# Designing a minibinder against a HigA-family antidote protein

The target is an addiction module antidote protein of the HigA family from Bacteroidota, and the sequence shown may be only one domain of it. HigA proteins are the antitoxin half of bacterial toxin–antitoxin pairs.

Target sequence: MKKLRNISPGEVLQEEFLKPLNISQAKISKELGITPTRISEIINGNRRISADTAVRLSAFFGNSPKFWLGLQNDYEIENELIKNSFDLKQINRLKIGDFIKF

The site combines helical surface with nearby loops. Its greasy part includes Val12, Phe17, Leu21, Phe61, Phe67 and Leu71. Around it lie charged residues, among them Glu16, Lys66, Asp74 and Glu78. The loops add the stretch from Lys2 to Ile7 and the turn formed by Gly62, Asn63 and Ser64.

The binder is a 65-residue helical minibinder.

Starting design: MSEERKILKRAIYKVAGILVELVMKGDKEARELLKEFNDFVDDLDGMSVEEALEYVKEMEKELEQ

Computed backbone of the complex, before any changes:
């Protein structure tokens, strides 16, 4: 079974919201009060969705701001797990006994 | 992230888009469903993957009507 790839917030915005609703990047930029450059960078995966952008997207689409921020957080966490798997394996889980010394 | 959690997330993204589209088209039932779905999304951290998958599958069934 093939693993699902890590889908970016910009891809979700484009594929699940803008395309089905026939909303251009120019239109959503105007509606959100965000520059077209910022919107294109988000869609291309070159800029994260900030809390400010998440609230604006929520105001426009009517879904939760935590949808947008959660999507961004999950994307970043998965990327870090993939990128740093060897370094992360070197981190020892906290053990209370290890820090209590007499 | 587990494959089950990735499947859950993909389903959540799809359902969100469908609900928003239906609301934009004036579907009054979809407005209430979107409010309920927003609460589900806000509470995800407190749910098991199994509980969340069950909820999303139920929502998908309602949207097929």
């Amino acid at each position: 079974m093939k693993k699902l790839r890590n889908i970016s917030p910009g891809e979700v915005l484009q594929e699940e919201f803008l395309k089905p609703l026939n909303i251009s990047q120019a239109k959503i930029s105007k509606e959100l009060g965000i520059t077209p450059t910022r919107i294109s960078e988000i869609i291309n995966g070159n800029r994260r969705i900030s809390a400010d952008t998440a609230v604006r997207l929520s105001a426009f689409f009517g879904n939760s701001p935590k949808f947008w921020l959660g999507l961004q957080n999950d994307y970043e966490i998965e990327n870090e797990l993939i990128k740093n798997s060897f370094d992360l394996k070197q981190i020892n889980r906290l053990k209370i006994g290890d820090f209590i010394k007499f | 992230m587990s494959e089950e959690r990735k499947i859950l997330k993909r389903a959540i993204y799809k359902v969100a888009g469908i609900l928003v589209e239906l609301v934009m088209k004036g579907d009054k039932e979809a407005r209430e469903l979107l409010k309920e779905f927003n609460d589900f999304v806000d509470d995800l951290d407190g749910m098991s993957v199994e509980e969340a998958l069950e909820y999303v599958k139920e929502m998908e069934k309602e949207l097929e009507q």

Its first helix supplies most of the interface. Ile12, Tyr13, Ala16 and Val20 face the greasy surface, while Glu3, Lys6, Lys9 and Arg10 reach the N-terminal loop and the acidic residues beyond it. From the second helix, Asn38, Val41 and Asp42 cover the 62–64 turn, Lys66 and Phe67.

All structures and binding effects described here come from computation; nothing has been measured at the bench. Each design below carries one swap and is compared with the incumbent, the best design so far.

## I7M

Ile7 sits on the first helix of the binder, at the edge of the interface, where it only grazes target Leu4. The swap replaces it with methionine, another nonpolar side chain but a longer, more flexible one.

The predicted effect is neutral, and the incumbent keeps Ile7. Met7 makes fuller contact with Leu4 and nothing else changes. One nonpolar residue has replaced another at the rim, which probably explains why so little is gained.

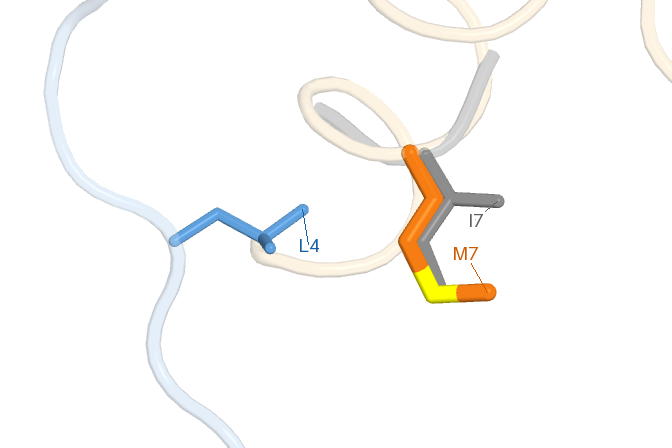
Close-up of I7M, with the old side chain in gray, the new one in orange and target Leu4 in blue. Only one of the repeated predictions is pictured each time, with dashes for its possible hydrogen bonds; the text follows the consensus of the predictions, so the two can differ.

## Y13L

Tyr13 lies in the middle of the first helix and touches four target residues: Ile7, Val12, Phe67 and Leu71. Leucine keeps the greasy character but gives up the aromatic ring and the hydroxyl.

The predicted effect is strongly negative, so Tyr13 stays. Leu13 still meets Val12, Phe67 and Leu71 but no longer reaches Ile7. Further along the helix, Glu3 loses its contact with Lys3, and both Glu3 and Lys6 lose their hydrogen bonds to the backbone of Leu4. Leucine's smaller size is a likely part of the cause.

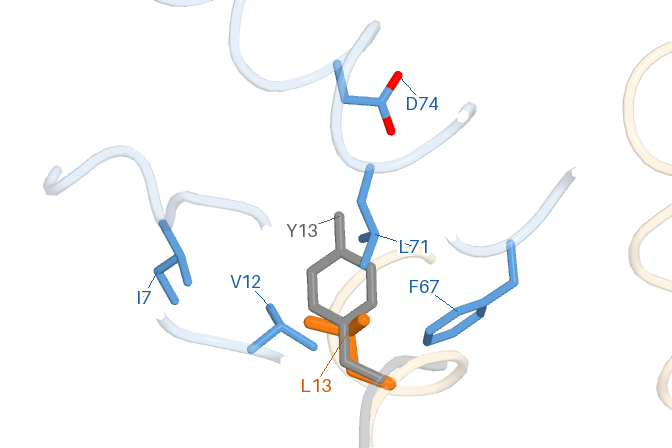
Close-up of Y13L beside target residues Ile7, Val12, Phe67, Leu71 and Asp74.

## I12K

The binder's Ile12 is next to Tyr13 on the first helix and rests against target Phe67. Lysine puts a positive charge where there was a purely greasy side chain.

The predicted effect is strongly negative, and the incumbent is unchanged. Lys12 holds no lasting contact with the target. Met24 loses Leu21, and Asn38 loses its contact with Asn63 and its hydrogen bond to the backbone of Gly62. Lys14 does gain a salt bridge with Glu16, but that does not make up the difference. A charged side chain is probably a poor partner for Phe67.

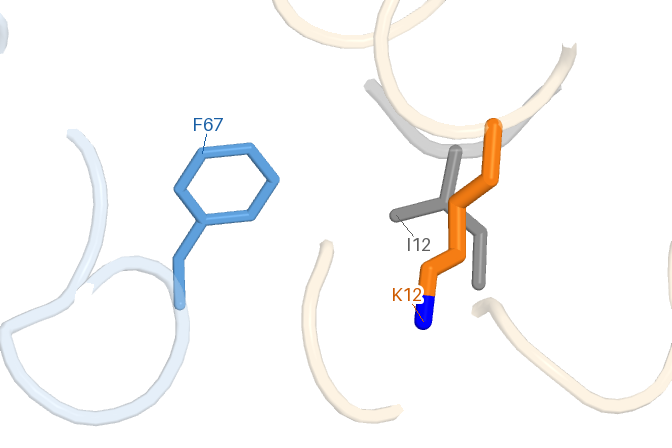
Close-up of I12K beside target Phe67.

## N38Q

Asn38, on the second helix, handles the target's polar turn. Its side chain hydrogen-bonds to the backbone of Gly62 and Ser64, and it also touches Asn63 and Ser64. Glutamine carries the same amide group on a side chain one carbon longer.

The predicted effect is strongly negative, so Asn38 remains. Gln38 keeps the bond to the backbone of Ser64 and adds one to its side chain, but loses the bond to Gly62. Ile12 and Val41 also come away from Phe67, and Leu34 from Asn63. Since the chemical group is the same, the extra length is the likely problem.

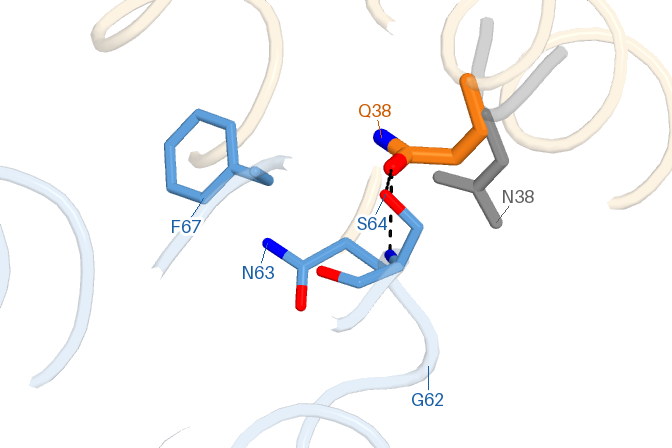
Close-up of N38Q beside target residues Gly62, Asn63, Ser64 and Phe67.

## G17A

Gly17 is on the first helix, close to target Glu16 and Phe17, but with no side chain it has only slight contact with them. Alanine adds a single methyl group.

The predicted effect is positive, and G17A is carried forward into the new incumbent. Ala17 now makes proper contact with both Glu16 and Phe17. Nearby, Met1 gains Glu78, while Lys9 trades its salt bridge with Asp74 for contacts with Leu71 and Asp74. Arg10 gives up Ile7 and is no longer close to the like-charged Arg5. The small methyl group probably fills space that glycine leaves empty.

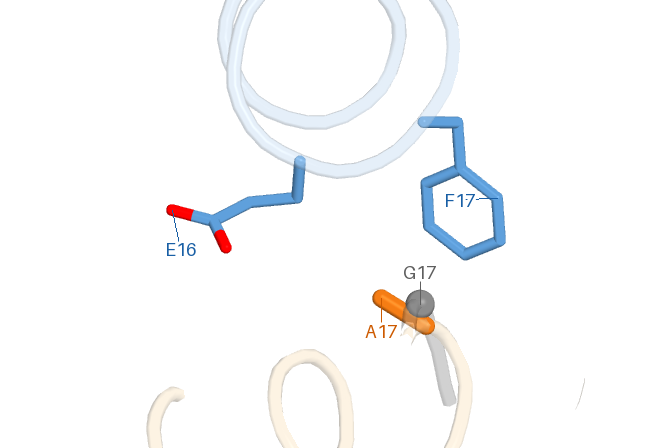
Close-up of G17A beside target residues Glu16 and Phe17.

## Y13R

In the incumbent, which now has Ala17, the binder's Tyr13 touches Ile7, Val12, Glu16 and Phe67. Arginine is also a large side chain, but it is positively charged and not aromatic.

The predicted effect is neutral, and Tyr13 is retained. Arg13 touches Val12, Phe67 and Leu71 and forms a salt bridge with Glu16, while Lys9 regains its own with Asp74. Against that, Met1 loses Glu78, and Glu3 and Lys6 lose their bonds to the backbone of Leu4. Arginine's charge suits Glu16, which may offset the loss of the ring.

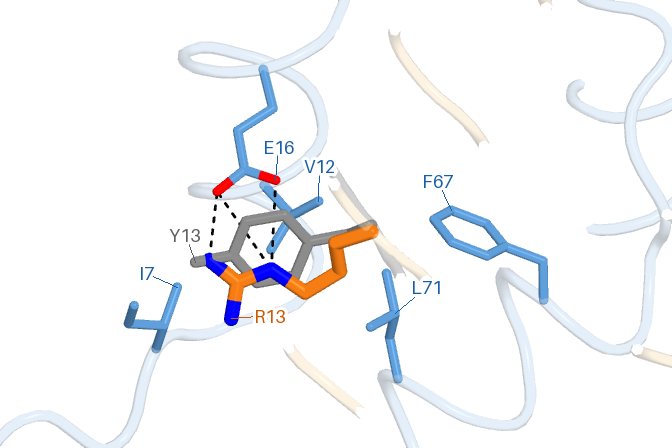
Close-up of Y13R beside target residues Ile7, Val12, Glu16, Phe67 and Leu71.

## A16D

Ala16 faces the target from the first helix, and its short side chain touches only Phe67. Aspartate is somewhat larger, polar and negatively charged.

The predicted effect is positive. A16D joins G17A in the incumbent. Asp16 keeps the contact with Phe67 and adds both a contact and a hydrogen bond to Asn63. The gain likely comes from giving a polar target residue a polar partner without giving up the aromatic one beside it.

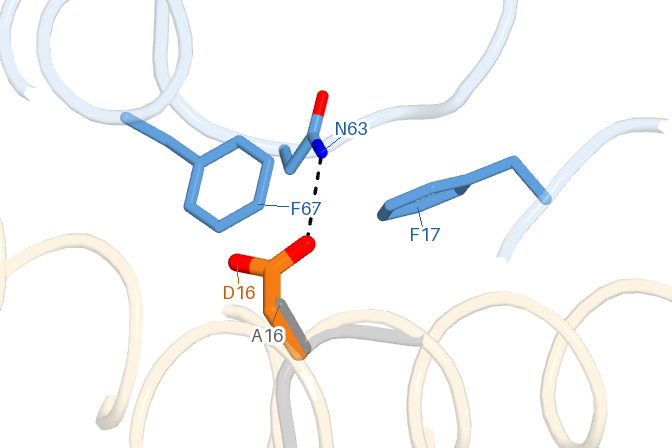
Close-up of A16D beside target residues Phe17, Asn63 and Phe67.

## R10Q

Arg10 lies near the target's N-terminal loop, where it touches Leu4 and hydrogen-bonds to the backbone of Arg5. Glutamine is shorter and uncharged.

The predicted effect is neutral, and the incumbent keeps Arg10. Gln10 only brushes Leu4 and loses the bond to Arg5. Glu3 and Lys6 also drop their bonds to the backbone of Leu4, while Tyr13 picks up Leu71. Removing a positive charge close to Arg5 may offset some of the lost contact.

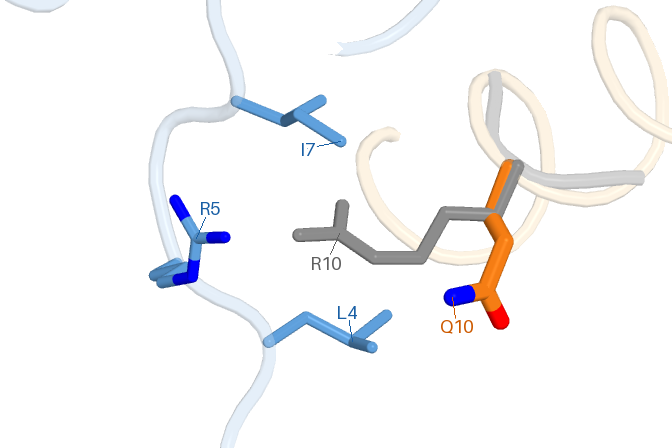
Close-up of R10Q beside target residues Leu4, Arg5 and Ile7.

## D42T

Asp42, on the second helix, hydrogen-bonds to Ser64 and touches Lys66, and its own backbone makes a further hydrogen bond to Lys66. Threonine is similar in size and still polar, but has no charge.

The predicted effect is negative, so Asp42 stays in place. Thr42 retains only the contact with Lys66, and both hydrogen bonds are gone. Losing a negative charge beside a lysine probably adds to the cost.

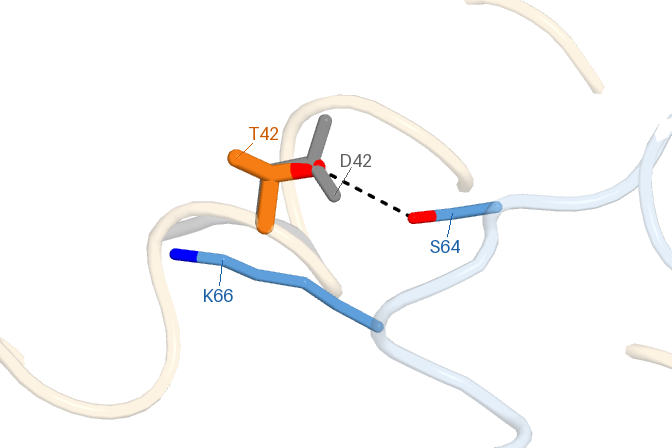
Close-up of D42T beside target residues Ser64 and Lys66.

## R10E

This swap returns to Arg10, with its contact to Leu4 and its bond to the backbone of Arg5. Glutamate reverses the charge.

The predicted effect is negative, and Arg10 is kept. Glu10 has no lasting contact with the target. The changes elsewhere match those of R10Q: Tyr13 gains Leu71, and Glu3 and Lys6 lose their bonds to Leu4. Those shared changes therefore cannot explain why glutamate does worse than glutamine. A negative charge might even be expected to suit Arg5, so the contacts leave this result largely unexplained.

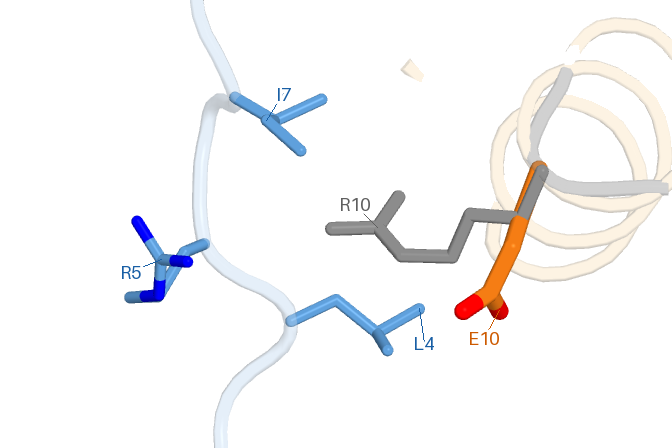
Close-up of R10E beside target residues Leu4, Arg5 and Ile7.

## A17L

Ala17, carried in the incumbent, touches target Glu16 and Phe17. Leucine extends the same greasy character with a much larger side chain.

The predicted effect is strongly negative, and Ala17 stays. Leu17 actually touches more of the target, adding Pro20 and Leu21 to Glu16 and Phe17. Meanwhile Lys14 loses its contact and salt bridge with Glu16, and Lys9 swaps its contact with Leu71 for a salt bridge with Asp74. The added bulk is probably too much for this spot, whatever it gains in contacts.

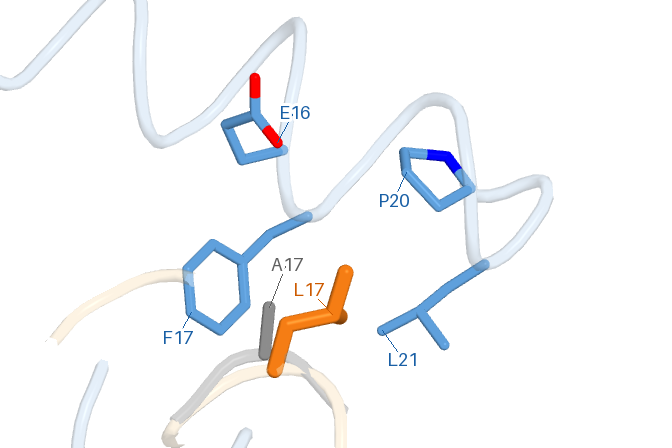
Close-up of A17L beside target residues Glu16, Phe17, Pro20 and Leu21.

## V41I

Val41 sits on the second helix against Lys66 and Phe67. Isoleucine is the same kind of side chain with one more carbon.

The predicted effect is neutral, leaving Val41 in the incumbent. Ile41 keeps both contacts and adds Ser64, while Glu3 loses its bond to the backbone of Leu4. The swap is small and stays greasy, which fits a result with no clear change.

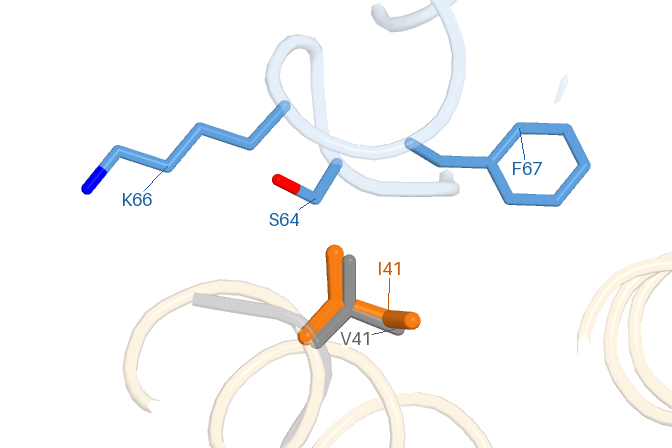
Close-up of V41I beside target residues Ser64, Lys66 and Phe67.

## K6Y

Lys6, near the start of the first helix, touches Leu4, hydrogen-bonds to its backbone and forms a salt bridge with Glu78. Tyrosine offers an aromatic ring instead of a positive charge.

The predicted effect is neutral, and Lys6 remains. Tyr6 touches only Leu4, so the salt bridge and hydrogen bond both disappear. Met1 also loses Asp74, Glu3 its bond to Leu4, and Arg10 its contact with Leu4. With so much lost and no penalty, the contacts do not account for the outcome.

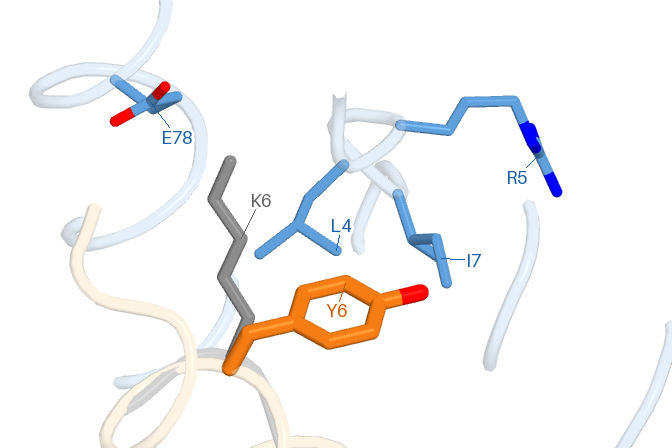
Close-up of K6Y beside target residues Leu4, Arg5, Ile7 and Glu78.

## N38Q, in the current incumbent

The same swap is repeated now that the binder carries Asp16 and Ala17. Asn38 still bonds to the backbone of Gly62 and Ser64 and touches Asn63 and Ser64.

The predicted effect is again negative, though less severe than in the starting design, and Asn38 is kept. Gln38 holds on to Asn63 and Ser64 but once more loses the bond to Gly62. This time the greasy contacts around it survive, and Tyr13 gains Leu71. The longer side chain remains the likeliest cause.

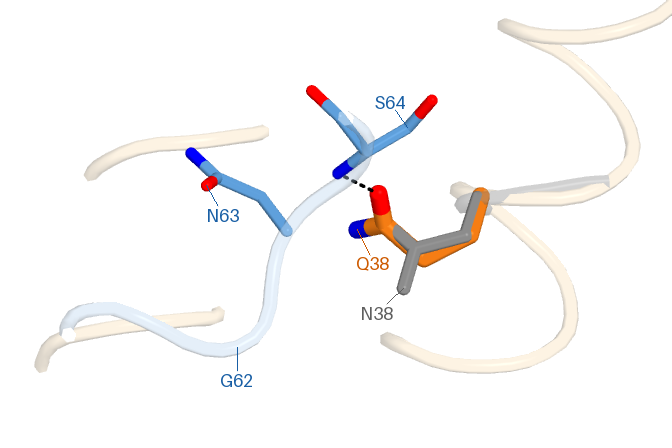
Close-up of N38Q in the current incumbent, beside target residues Gly62, Asn63 and Ser64.

## I12L

Ile12 still rests against target Phe67. Leucine has the same size and the same greasy nature, with its branch placed differently.

The predicted effect is neutral, and Ile12 is retained. Leu12 has a looser hold on Phe67, and no other contact changes. Set beside I12K, this suggests that a greasy side chain matters more here than its exact shape.

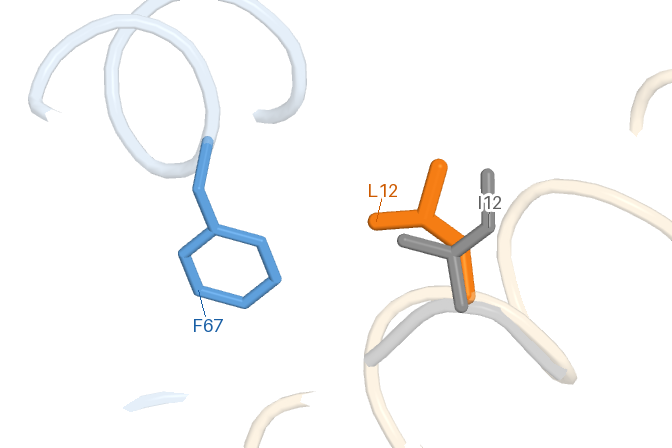
Close-up of I12L beside target Phe67.

## N38H

Asn38 is tested once more, with its bonds to Gly62 and Ser64 intact. Histidine is polar too, but it is bulkier and carries a ring.

The predicted effect is strongly negative, so the incumbent holds on to Asn38. His38 touches Asn63 and Ser64 and bonds to the backbone of Ser64, but it loses Gly62, just as glutamine does. Lys14 also loses its contact with Glu16. A larger side chain again seems to fit the turn poorly.

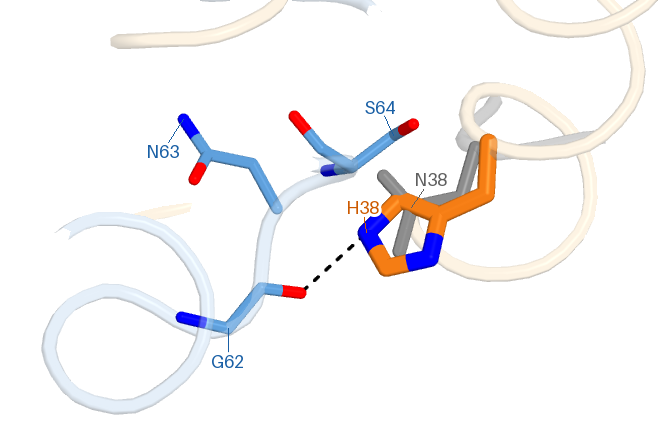
Close-up of N38H beside target residues Gly62, Asn63 and Ser64.

## D16H

Asp16, carried in the incumbent, hydrogen-bonds to Asn63 and touches Asn63 and Phe67. Histidine is larger, and it lacks aspartate's negative charge.

The predicted effect is strongly negative, and Asp16 stays. His16 still touches both residues but makes no hydrogen bond to Asn63. Around it, Lys14 loses its contact with Glu16, Val20 loses Asn63 and Val41 loses Lys66. The larger ring may be disturbing its neighbours.

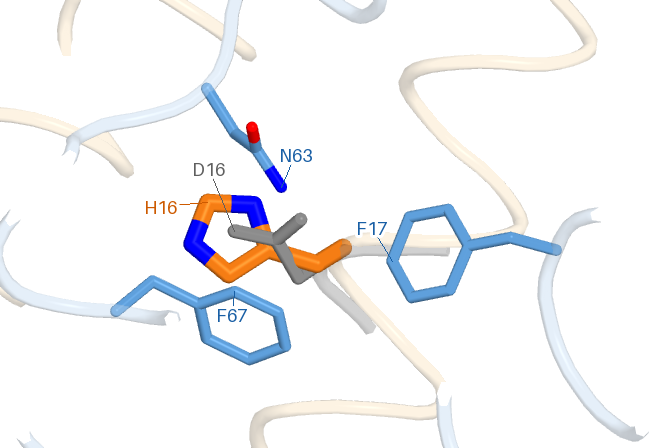
Close-up of D16H beside target residues Phe17, Asn63 and Phe67.

## K57E

Lys57 is on the third helix, away from the interface, and has no lasting contact with the target. Glutamate reverses its charge.

The predicted effect is neutral, and Lys57 is kept. Glu57 does not touch the target either. Lys9 gains a salt bridge with Asp74, with no visible benefit. Distance from the target probably explains the indifference.

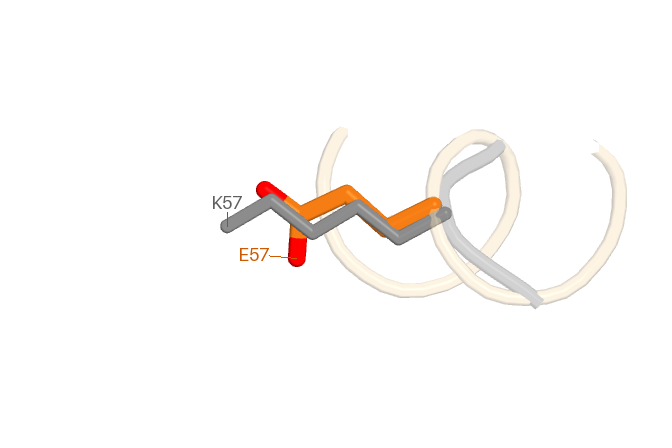
Close-up of K57E, where no target residue is close enough to be drawn.

## E3Q

Glu3, at the start of the first helix, touches Lys3 and hydrogen-bonds to the backbone of Leu4. Glutamine is nearly the same size but has no charge.

The predicted effect is neutral, and the incumbent keeps Glu3. Gln3 touches Leu4 instead, giving up both Lys3 and the hydrogen bond. Similar size may be enough at this position, with the charge adding little.

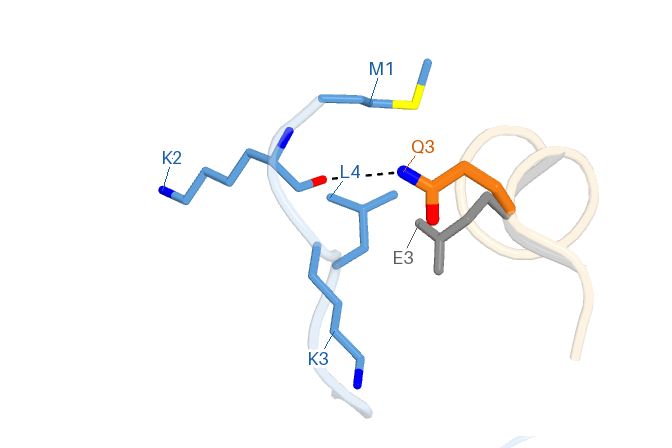
Close-up of E3Q beside target residues Met1, Lys2, Lys3 and Leu4.

## The final design

The best design is the starting sequence with A16D/G17A. Taken together, the two swaps have a strongly positive predicted effect relative to the start, and the modelled interface is confident.

Final design: MSEERKILKRAIYKVDAILVELVMKGDKEARELLKEFNDFVDDLDGMSVEEALEYVKEMEKELEQ

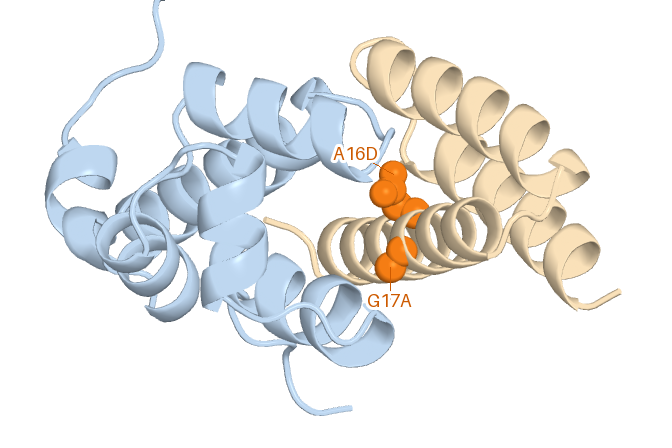
The whole final complex, with the target in pale blue, the binder in pale orange and the side chains that differ from the start, at positions 16 and 17, as orange spheres.

## What this target wants from a binder

The predictions favor a first helix that sets greasy side chains against the target's Phe67, with small or polar ones where the surface calls for them. Position 12 should stay greasy: isoleucine and leucine score alike, while lysine is heavily penalized. Position 13 wants a large side chain that can do more than fill space. Tyrosine and arginine are comparable and leucine is much worse, although leucine was tried before Ala17 was in place.

Positions 16 and 17 are sensitive to size and chemistry. Aspartate at 16 can hydrogen-bond to Asn63 while still touching Phe67; it is favored over both alanine and histidine. At 17, alanine is favored over glycine, yet leucine is far too much, even though it touches more of the target. More contact is not automatically better.

On the second helix, position 38 is the least forgiving. Asparagine bonds to the backbone of both Gly62 and Ser64, and neither glutamine nor histidine keeps the Gly62 bond. Position 42 favors aspartate, near Ser64 and Lys66, over threonine. Position 41 accepts either valine or isoleucine.

The N-terminal end of the first helix is more tolerant. Changes at positions 3, 6 and 7 have little predicted effect, even when a salt bridge or hydrogen bond is lost. At position 10, arginine and glutamine are comparable but glutamate is disfavored, for reasons the contacts do not settle. Position 57 lies outside the interface, and its one charge reversal makes no difference.

The main things to avoid, then, are a charge at position 12, bulk at position 17, and anything longer or larger than asparagine at position 38.